Designing a minibinder against a bacterial acyl-CoA thioesterase

The site on this bacterial acyl-CoA thioesterase poses a problem of mixed chemistry. Acidic, basic and hydrophobic side chains lie close together across strands, helices and loops, so a binder has to cover nonpolar surface without leaving polar groups cut off from both water and a partner. Every structure here is computed, and every statement about binding comes from a prediction of the interface rather than a measurement.

The target sequence is: MSPPRFPRSAPATHDPPHGGPGAIIERGTVHLPLLPNIVELRVRYAETDQMGVVYHANYLVWCEVGRTEFIRSLGSSYASLEREGVMLAVSDATLRFHAPARYDDAIVIETTIKNVRSRSIVFGYEIFRQDAEARKRLVTARTALIALDSAGRPRSMPTSLLDLFRGRE

The starting binder, 68 residues long, is: GKRYRREVPPDDNVRIRFELEVLKENDFILRFRLLLDGGSPRPYIFVFESDELVRIADEFLEEVLALS

The prediction cannot place this starting binder on the target with confidence. Each trial alters the parent sequence, meaning the best design so far, and is judged against it. All substitutions are in the binder.

Trial 1 makes F32L in the third strand and L61I in the second helix, and the pair is predicted to strengthen binding. The binder now has a defined position, with Leu32 hydrogen-bonded backbone to backbone with target Ala93 and Ile61 resting against target His56. The smaller leucine may let the strands approach each other, but the effects of the two substitutions cannot be separated. Both are carried forward.

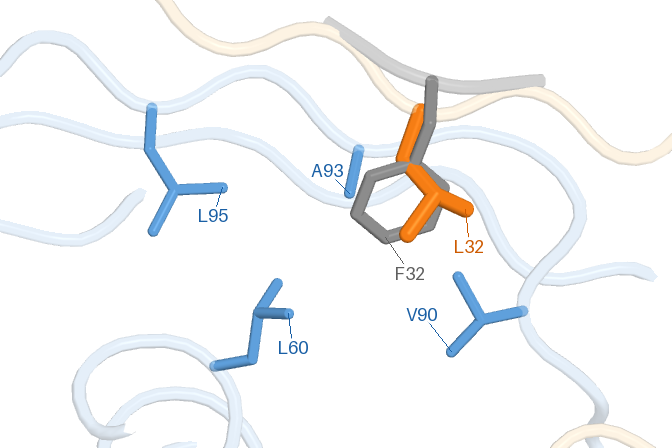
F32L is shown near target Leu60, Val90, Ala93 and Leu95, with the old side chain gray, the new one orange and the target residues blue. Only one of the repeated predictions is pictured each time, with dashes for its possible hydrogen bonds; a bond that most other predictions lack is treated as absent in the text.

Trial 2, F28M with L30F in the third strand, scores far below the parent sequence. Beforehand, binder Phe28 lies against target His56 and Phe97 and pairs with the Phe97 backbone, while binder Leu30 pairs with target Leu95. Afterward there is no reliable placement. A flexible methionine may be a poor replacement for a flat ring among aromatic neighbors, although this trial alone cannot assign the blame.

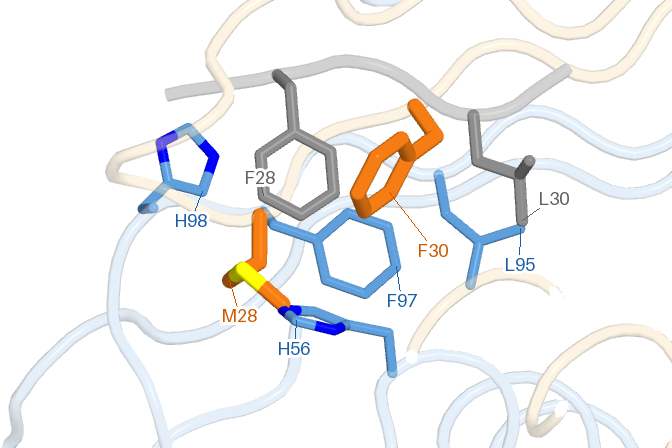
F28M and L30F are overlaid on the parent's pose beside target His56, Leu95, Phe97 and His98.

In trial 3, L30Q alone is predicted to weaken binding greatly. Binder Leu30 bonds to target Leu95 through its backbone, which glutamine could also do, yet the complex becomes uncertain. The likely difficulty is a polar amide in the nonpolar surroundings of target Leu95 and Phe97.

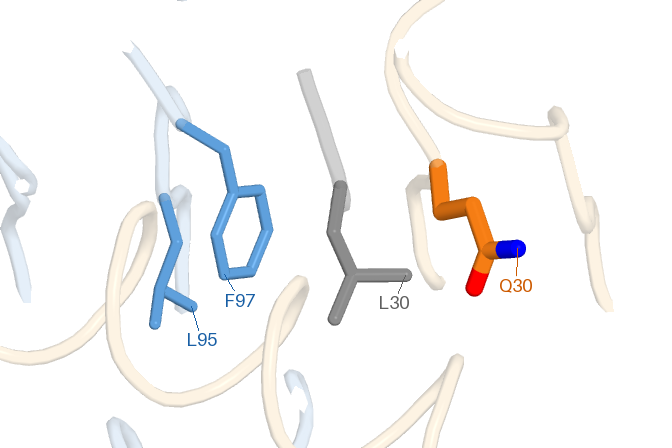
L30Q is overlaid on the parent's pose near target Leu95 and Phe97.

Trial 4 makes R31Y in the same strand and scores below the parent sequence. Binder Arg31 had lain against target Thr94, and with tyrosine the binder has no dependable position. Arginine's flexible chain may fit over the threonine in a way that a rigid ring cannot.

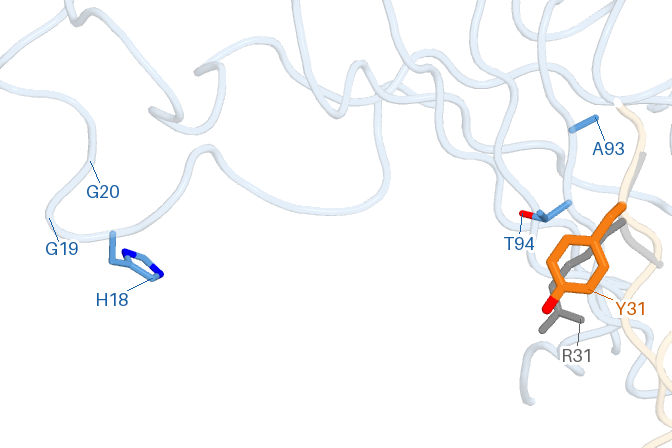
R31Y is shown with target His18, Gly19, Gly20, Ala93 and Thr94.

V54L, in the second helix, is trial 5, and it is predicted to strengthen binding. Valine reached only target Ala57, whereas the longer leucine also meets Leu60 and Val61 on the same target helix. Elsewhere, binder Glu49 gains a salt bridge to target Arg67. The benefit could come from wider nonpolar contact or from a small change in how the binder sits. Leu54 is kept.

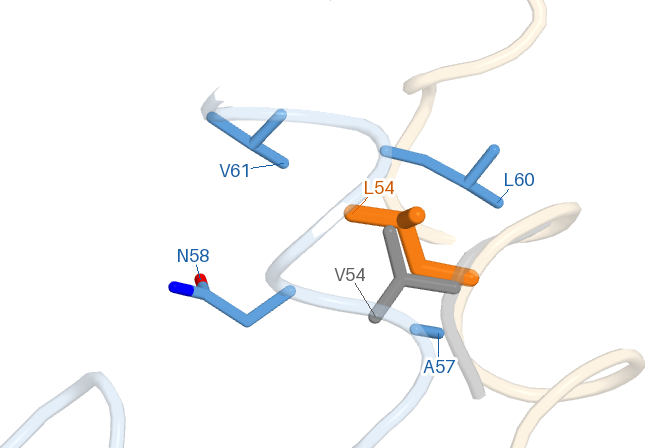
V54L is shown with target Ala57, Asn58, Leu60 and Val61.

Trial 6 combines L32A and R33H in the third strand and scores about level with the parent sequence. Binder Ala32 keeps the backbone bond to target Ala93, suggesting that this position needs little bulk. Binder His33 replaces arginine's salt bridge to target Asp92 with a hydrogen bond, which appears to be an adequate exchange. Neither substitution is adopted.

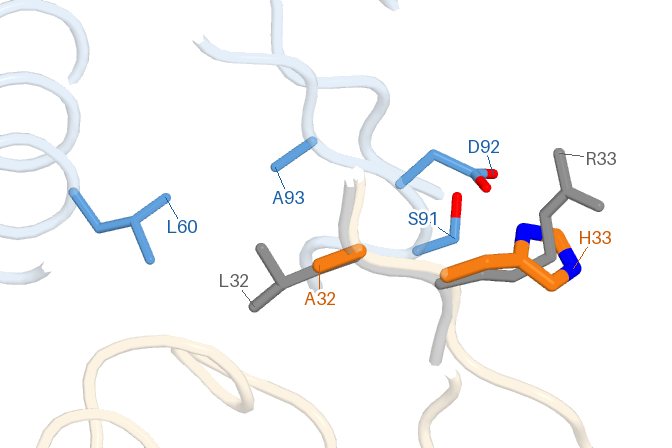
L32A and R33H appear beside target Leu60, Ser91, Asp92 and Ala93.

Trial 7 pairs R33V with the loop substitution E49K, and predicted binding weakens sharply. In the parent sequence, binder Arg33 and Glu49 form salt bridges with target Asp92 and Arg67, respectively. The variant cannot be placed reliably. Valine offers the aspartate no polar partner, and lysine could repel the target's arginine, so either or both may be responsible.

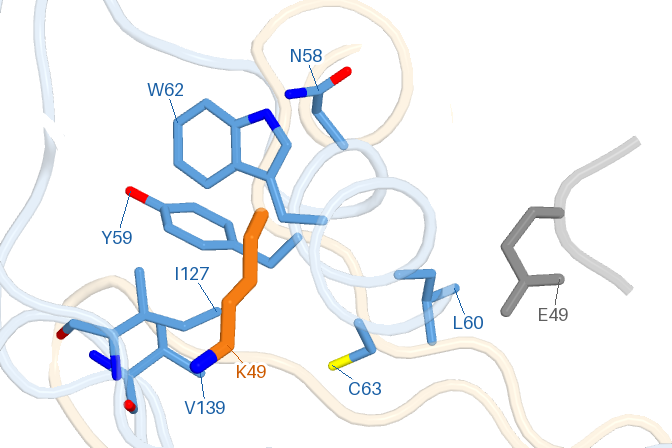
E49K is overlaid on the parent's pose, with target residues including Asn58, Tyr59, Leu60 and Trp62.

With L30F and L54Q, trial 8 leaves predicted binding about the same. Binder Phe30 preserves the backbone bond to target Leu95, while Gln54 touches target Ala57 but gives up Leu60 and Val61. Binder Glu49 loses its contacts with target Glu64 and Arg67, and binder Pro41 gains one with target Arg153. Either the gains offset the losses or the contacts acquired in trial 5 are dispensable. The parent sequence stands.

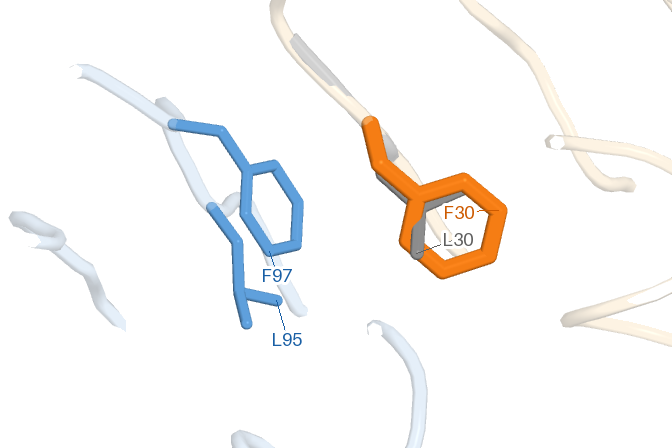
L30F is shown next to target Leu95 and Phe97.

Trial 9 introduces L32P in the third strand and D58P in the second helix, and scores far below the parent sequence. Binder Leu32 had paired with target Ala93, and binder Asp58 had touched target Tyr55 and Ala57, bonding to the latter's backbone. No convincing complex remains. Proline lacks an amide hydrogen and restricts the backbone, so it could plausibly disrupt both the strand pairing and the helix.

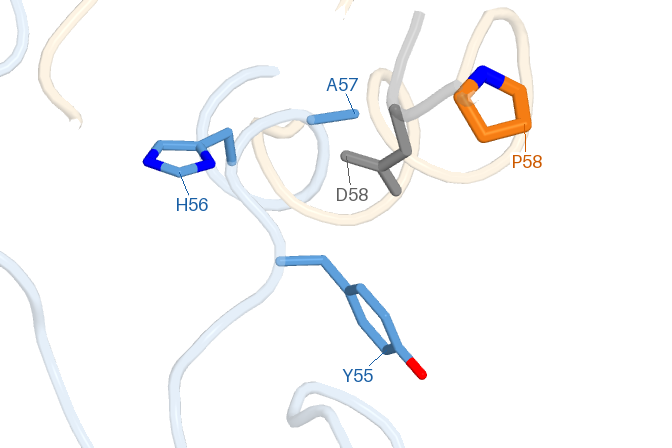
D58P is overlaid on the parent's pose near target Tyr55, His56 and Ala57.

In trial 10, the loop substitution R42Y together with D58Q is predicted to strengthen binding. Binder position 42 makes no persistent target contact before or after. Binder Gln58 stays against target Tyr55 and hydrogen-bonds to the backbone of His56 as well as Ala57. Its longer, neutral side chain may suit those backbone groups better, though it is not tested alone. Both substitutions enter the parent sequence.

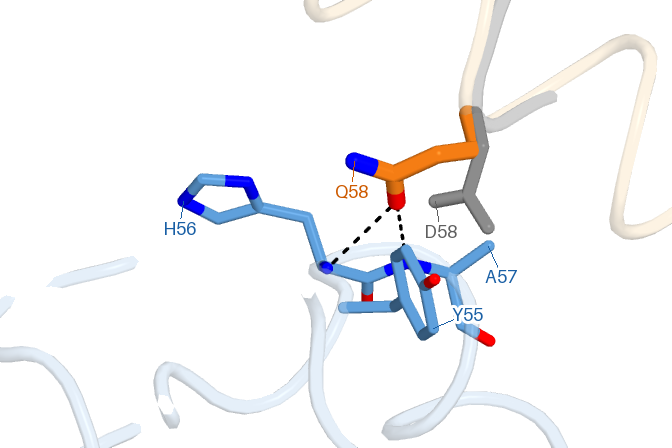
D58Q is shown with target Tyr55, His56 and Ala57.

Trial 11, Y44R in the first helix, scores above the parent sequence. Neither tyrosine nor arginine has a lasting contact with the target here, so this residue's contacts do not explain the result. An indirect effect on the neighboring binder loop is possible. Arg44 is carried forward.

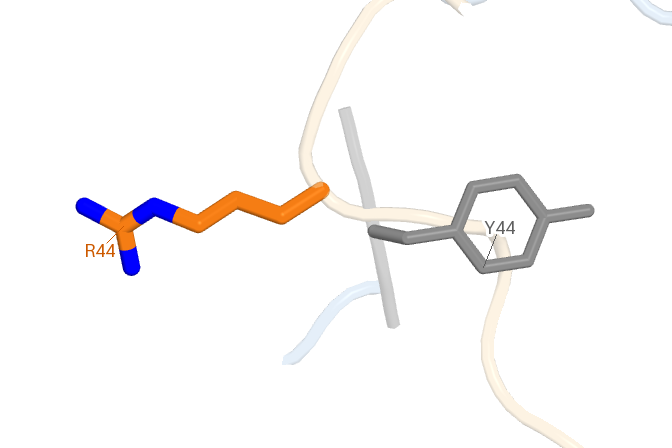
Y44R is shown with no target residue close enough to draw.

Trial 12 makes I29L in the third strand along with E49D, and is predicted to weaken binding greatly. Binder Leu29 keeps isoleucine's contact with target Arg96 and adds Thr94, while binder Asp49 retains the salt bridge to target Arg67 and stays near Glu64. Along the binder strand, Arg31 leaves target Thr94 for a salt bridge with Asp92, Arg33 stops packing against that aspartate, and Leu30 meets target Phe97. This rearrangement may be unfavorable, but it does not clearly account for so large a loss from two conservative substitutions.

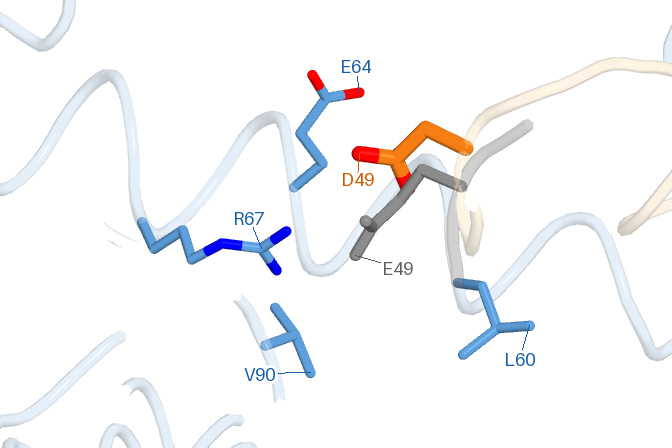
E49D is shown among target Leu60, Glu64, Arg67 and Val90.

Trial 13 tests L30F by itself and scores about even with the parent sequence, which is retained. The backbone bond to target Leu95 persists, although binder Arg33 loses its packing against target Asp92. Binder position 30 thus tolerates a larger hydrophobic group, which points to F28M as the likelier cause of the loss in trial 2.

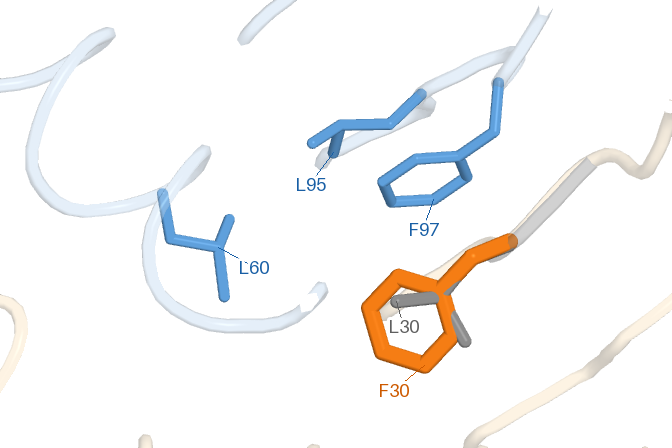
L30F appears with target Leu60, Leu95 and Phe97.

E49L, in trial 14, makes little difference to predicted binding. Binder Glu49 bridges to target Arg67 but also sits close to the like charge of target Glu64. Leucine removes both attraction and repulsion, which may roughly cancel, and settles against target Leu60. Binder Phe46 gains a backbone bond to target Val90 and binder Val47 meets target Met87, while binder Phe48 and Leu54 lose touch with target Val90 and Ala57, respectively. The parent sequence is unchanged.

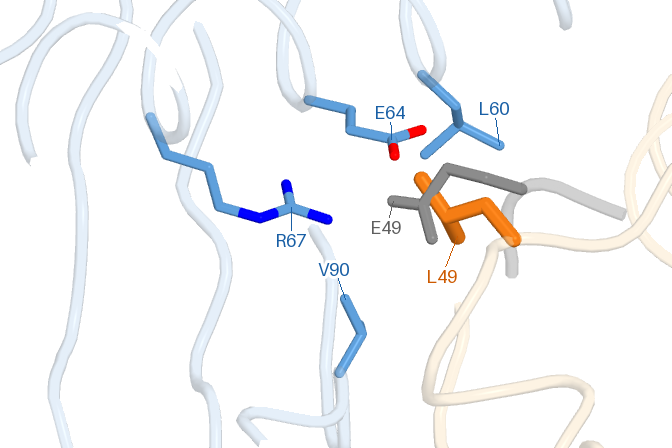
E49L is shown with target Leu60, Glu64, Arg67 and Val90.

Trial 15 combines L30I with Y42R and scores far below the parent sequence. Binder Ile30 keeps the bond to target Leu95 and adds contact with Phe97. Binder Tyr42, unengaged when first introduced, lies against target Ile146 and Leu148 in the current parent and pairs with the backbone of target Gly152. Arginine only grazes that glycine. Losing this loop anchor is a plausible cause, though a cost from the branched isoleucine cannot be excluded.

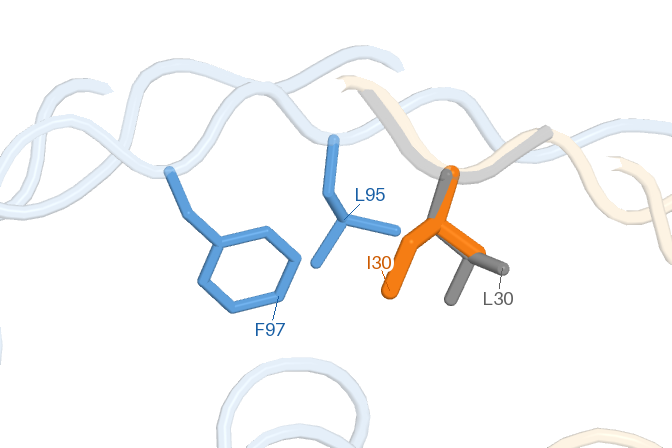
L30I is shown beside target Leu95 and Phe97.

Trial 16 joins P10L, in the first strand, to E49L, and the combination is predicted to strengthen binding. Binder Leu49 trades the charged interactions of glutamate for packing against target Glu64 and Val90. Binder position 10 has no consistent target contact in either form. Since E49L alone was neutral, P10L appears to contribute, perhaps by regularizing the binder's own strand and possibly only alongside Leu49. Both are kept.

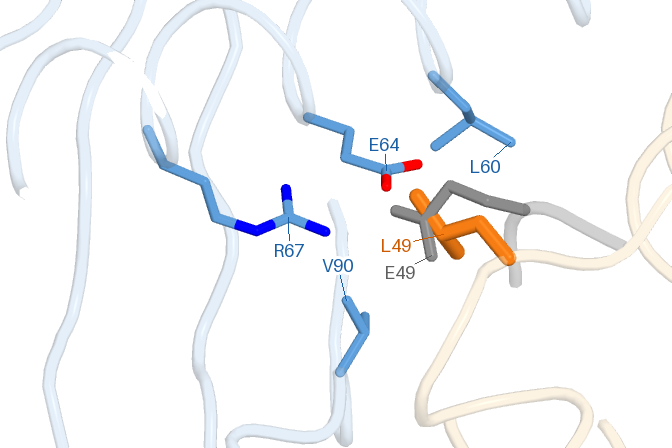
E49L appears among target Leu60, Glu64, Arg67 and Val90.

In trial 17, the loop substitution G39E with Q58M scores below the parent sequence. Binder position 39 only brushes target Arg153, whether as glycine or glutamate. Binder Met58 still touches target Tyr55 but loses the packing on Ala57 and the hydrogen bonds to the His56 and Ala57 backbone. The missing amide is the more visible explanation, although replacing glycine could also strain the loop.

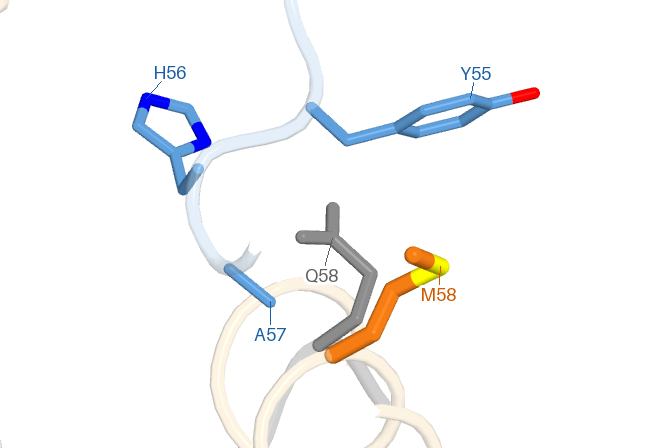
Q58M is shown with target Tyr55, His56 and Ala57.

Trial 18 makes D27Q in the third strand, and predicted binding is essentially unchanged. A salt bridge to target Arg96 becomes a hydrogen bond, and the glutamine also reaches target His98, while binder Leu32 loses contact with target Leu60. A neutral polar partner seems sufficient for that arginine, but the substitution is not adopted.

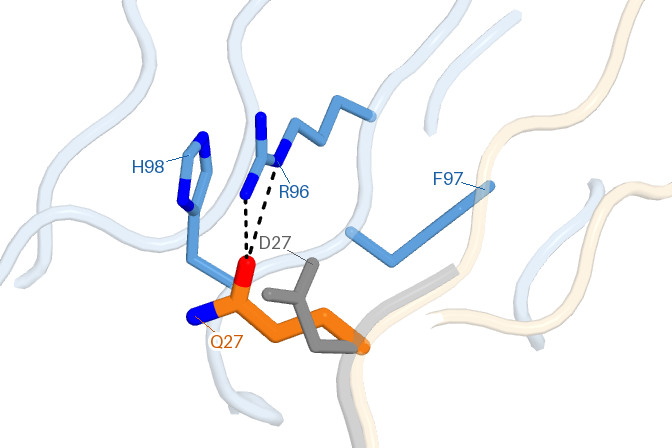
D27Q is shown near target Arg96, Phe97 and His98.

The best design is the one from trial 16, carrying P10L, F32L, R42Y, Y44R, E49L, V54L, D58Q and L61I. It scores far above the start, and its interface is predicted with confidence.

Its sequence is: GKRYRREVPLDDNVRIRFELEVLKENDFILRLRLLLDGGSPYPRIFVFLSDELLRIAQEFIEEVLALS

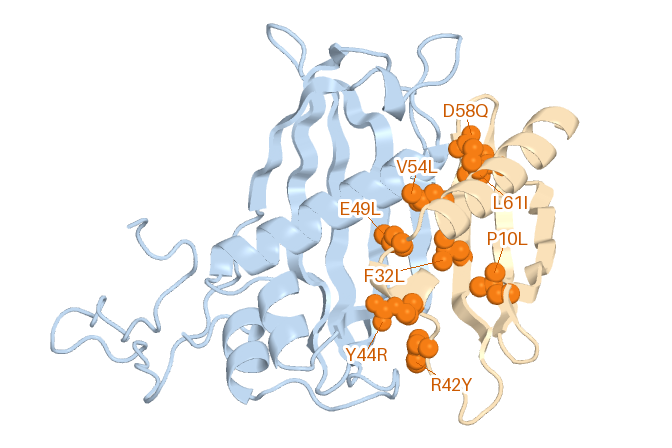
The final complex shows the target in pale blue and the binder in pale orange, with side chains that differ from the start as orange spheres.

The predictions favor a binder that pairs a strand with the target's, joining the backbones of binder Phe28, Leu30, Leu32 and Leu34 to target Phe97, Leu95, Ala93 and Ser91. On the binder, position 28 appears to prefer an aromatic ring, 30 accepts leucine or phenylalanine, and 32 accepts leucine or alanine. Positions 27 and 33 suit charged or hydrogen-bonding partners for target Arg96 and Asp92, while binder Ile29 and Arg31 are best left in place.

Around that strand, the favored design sets Tyr42 against target Ile146, Leu148 and Pro154, pairs the backbone of Phe46 with target Val90, and rests Val47 on target Met87. Binder position 49 can give up its salt bridge for leucine packing. From the binder's second helix, Leu54 covers target Leu60 and Val61, Ile61 meets target His56, and Gln58 offers an amide to the target backbone. The predictions argue against glutamine at binder position 30 and tyrosine at 31. On the less certain evidence of paired substitutions, they also disfavor proline in the pairing strand or second helix, valine at 33, lysine or aspartate at 49, and loss of the rings at 28 and 42 or the amide at 58.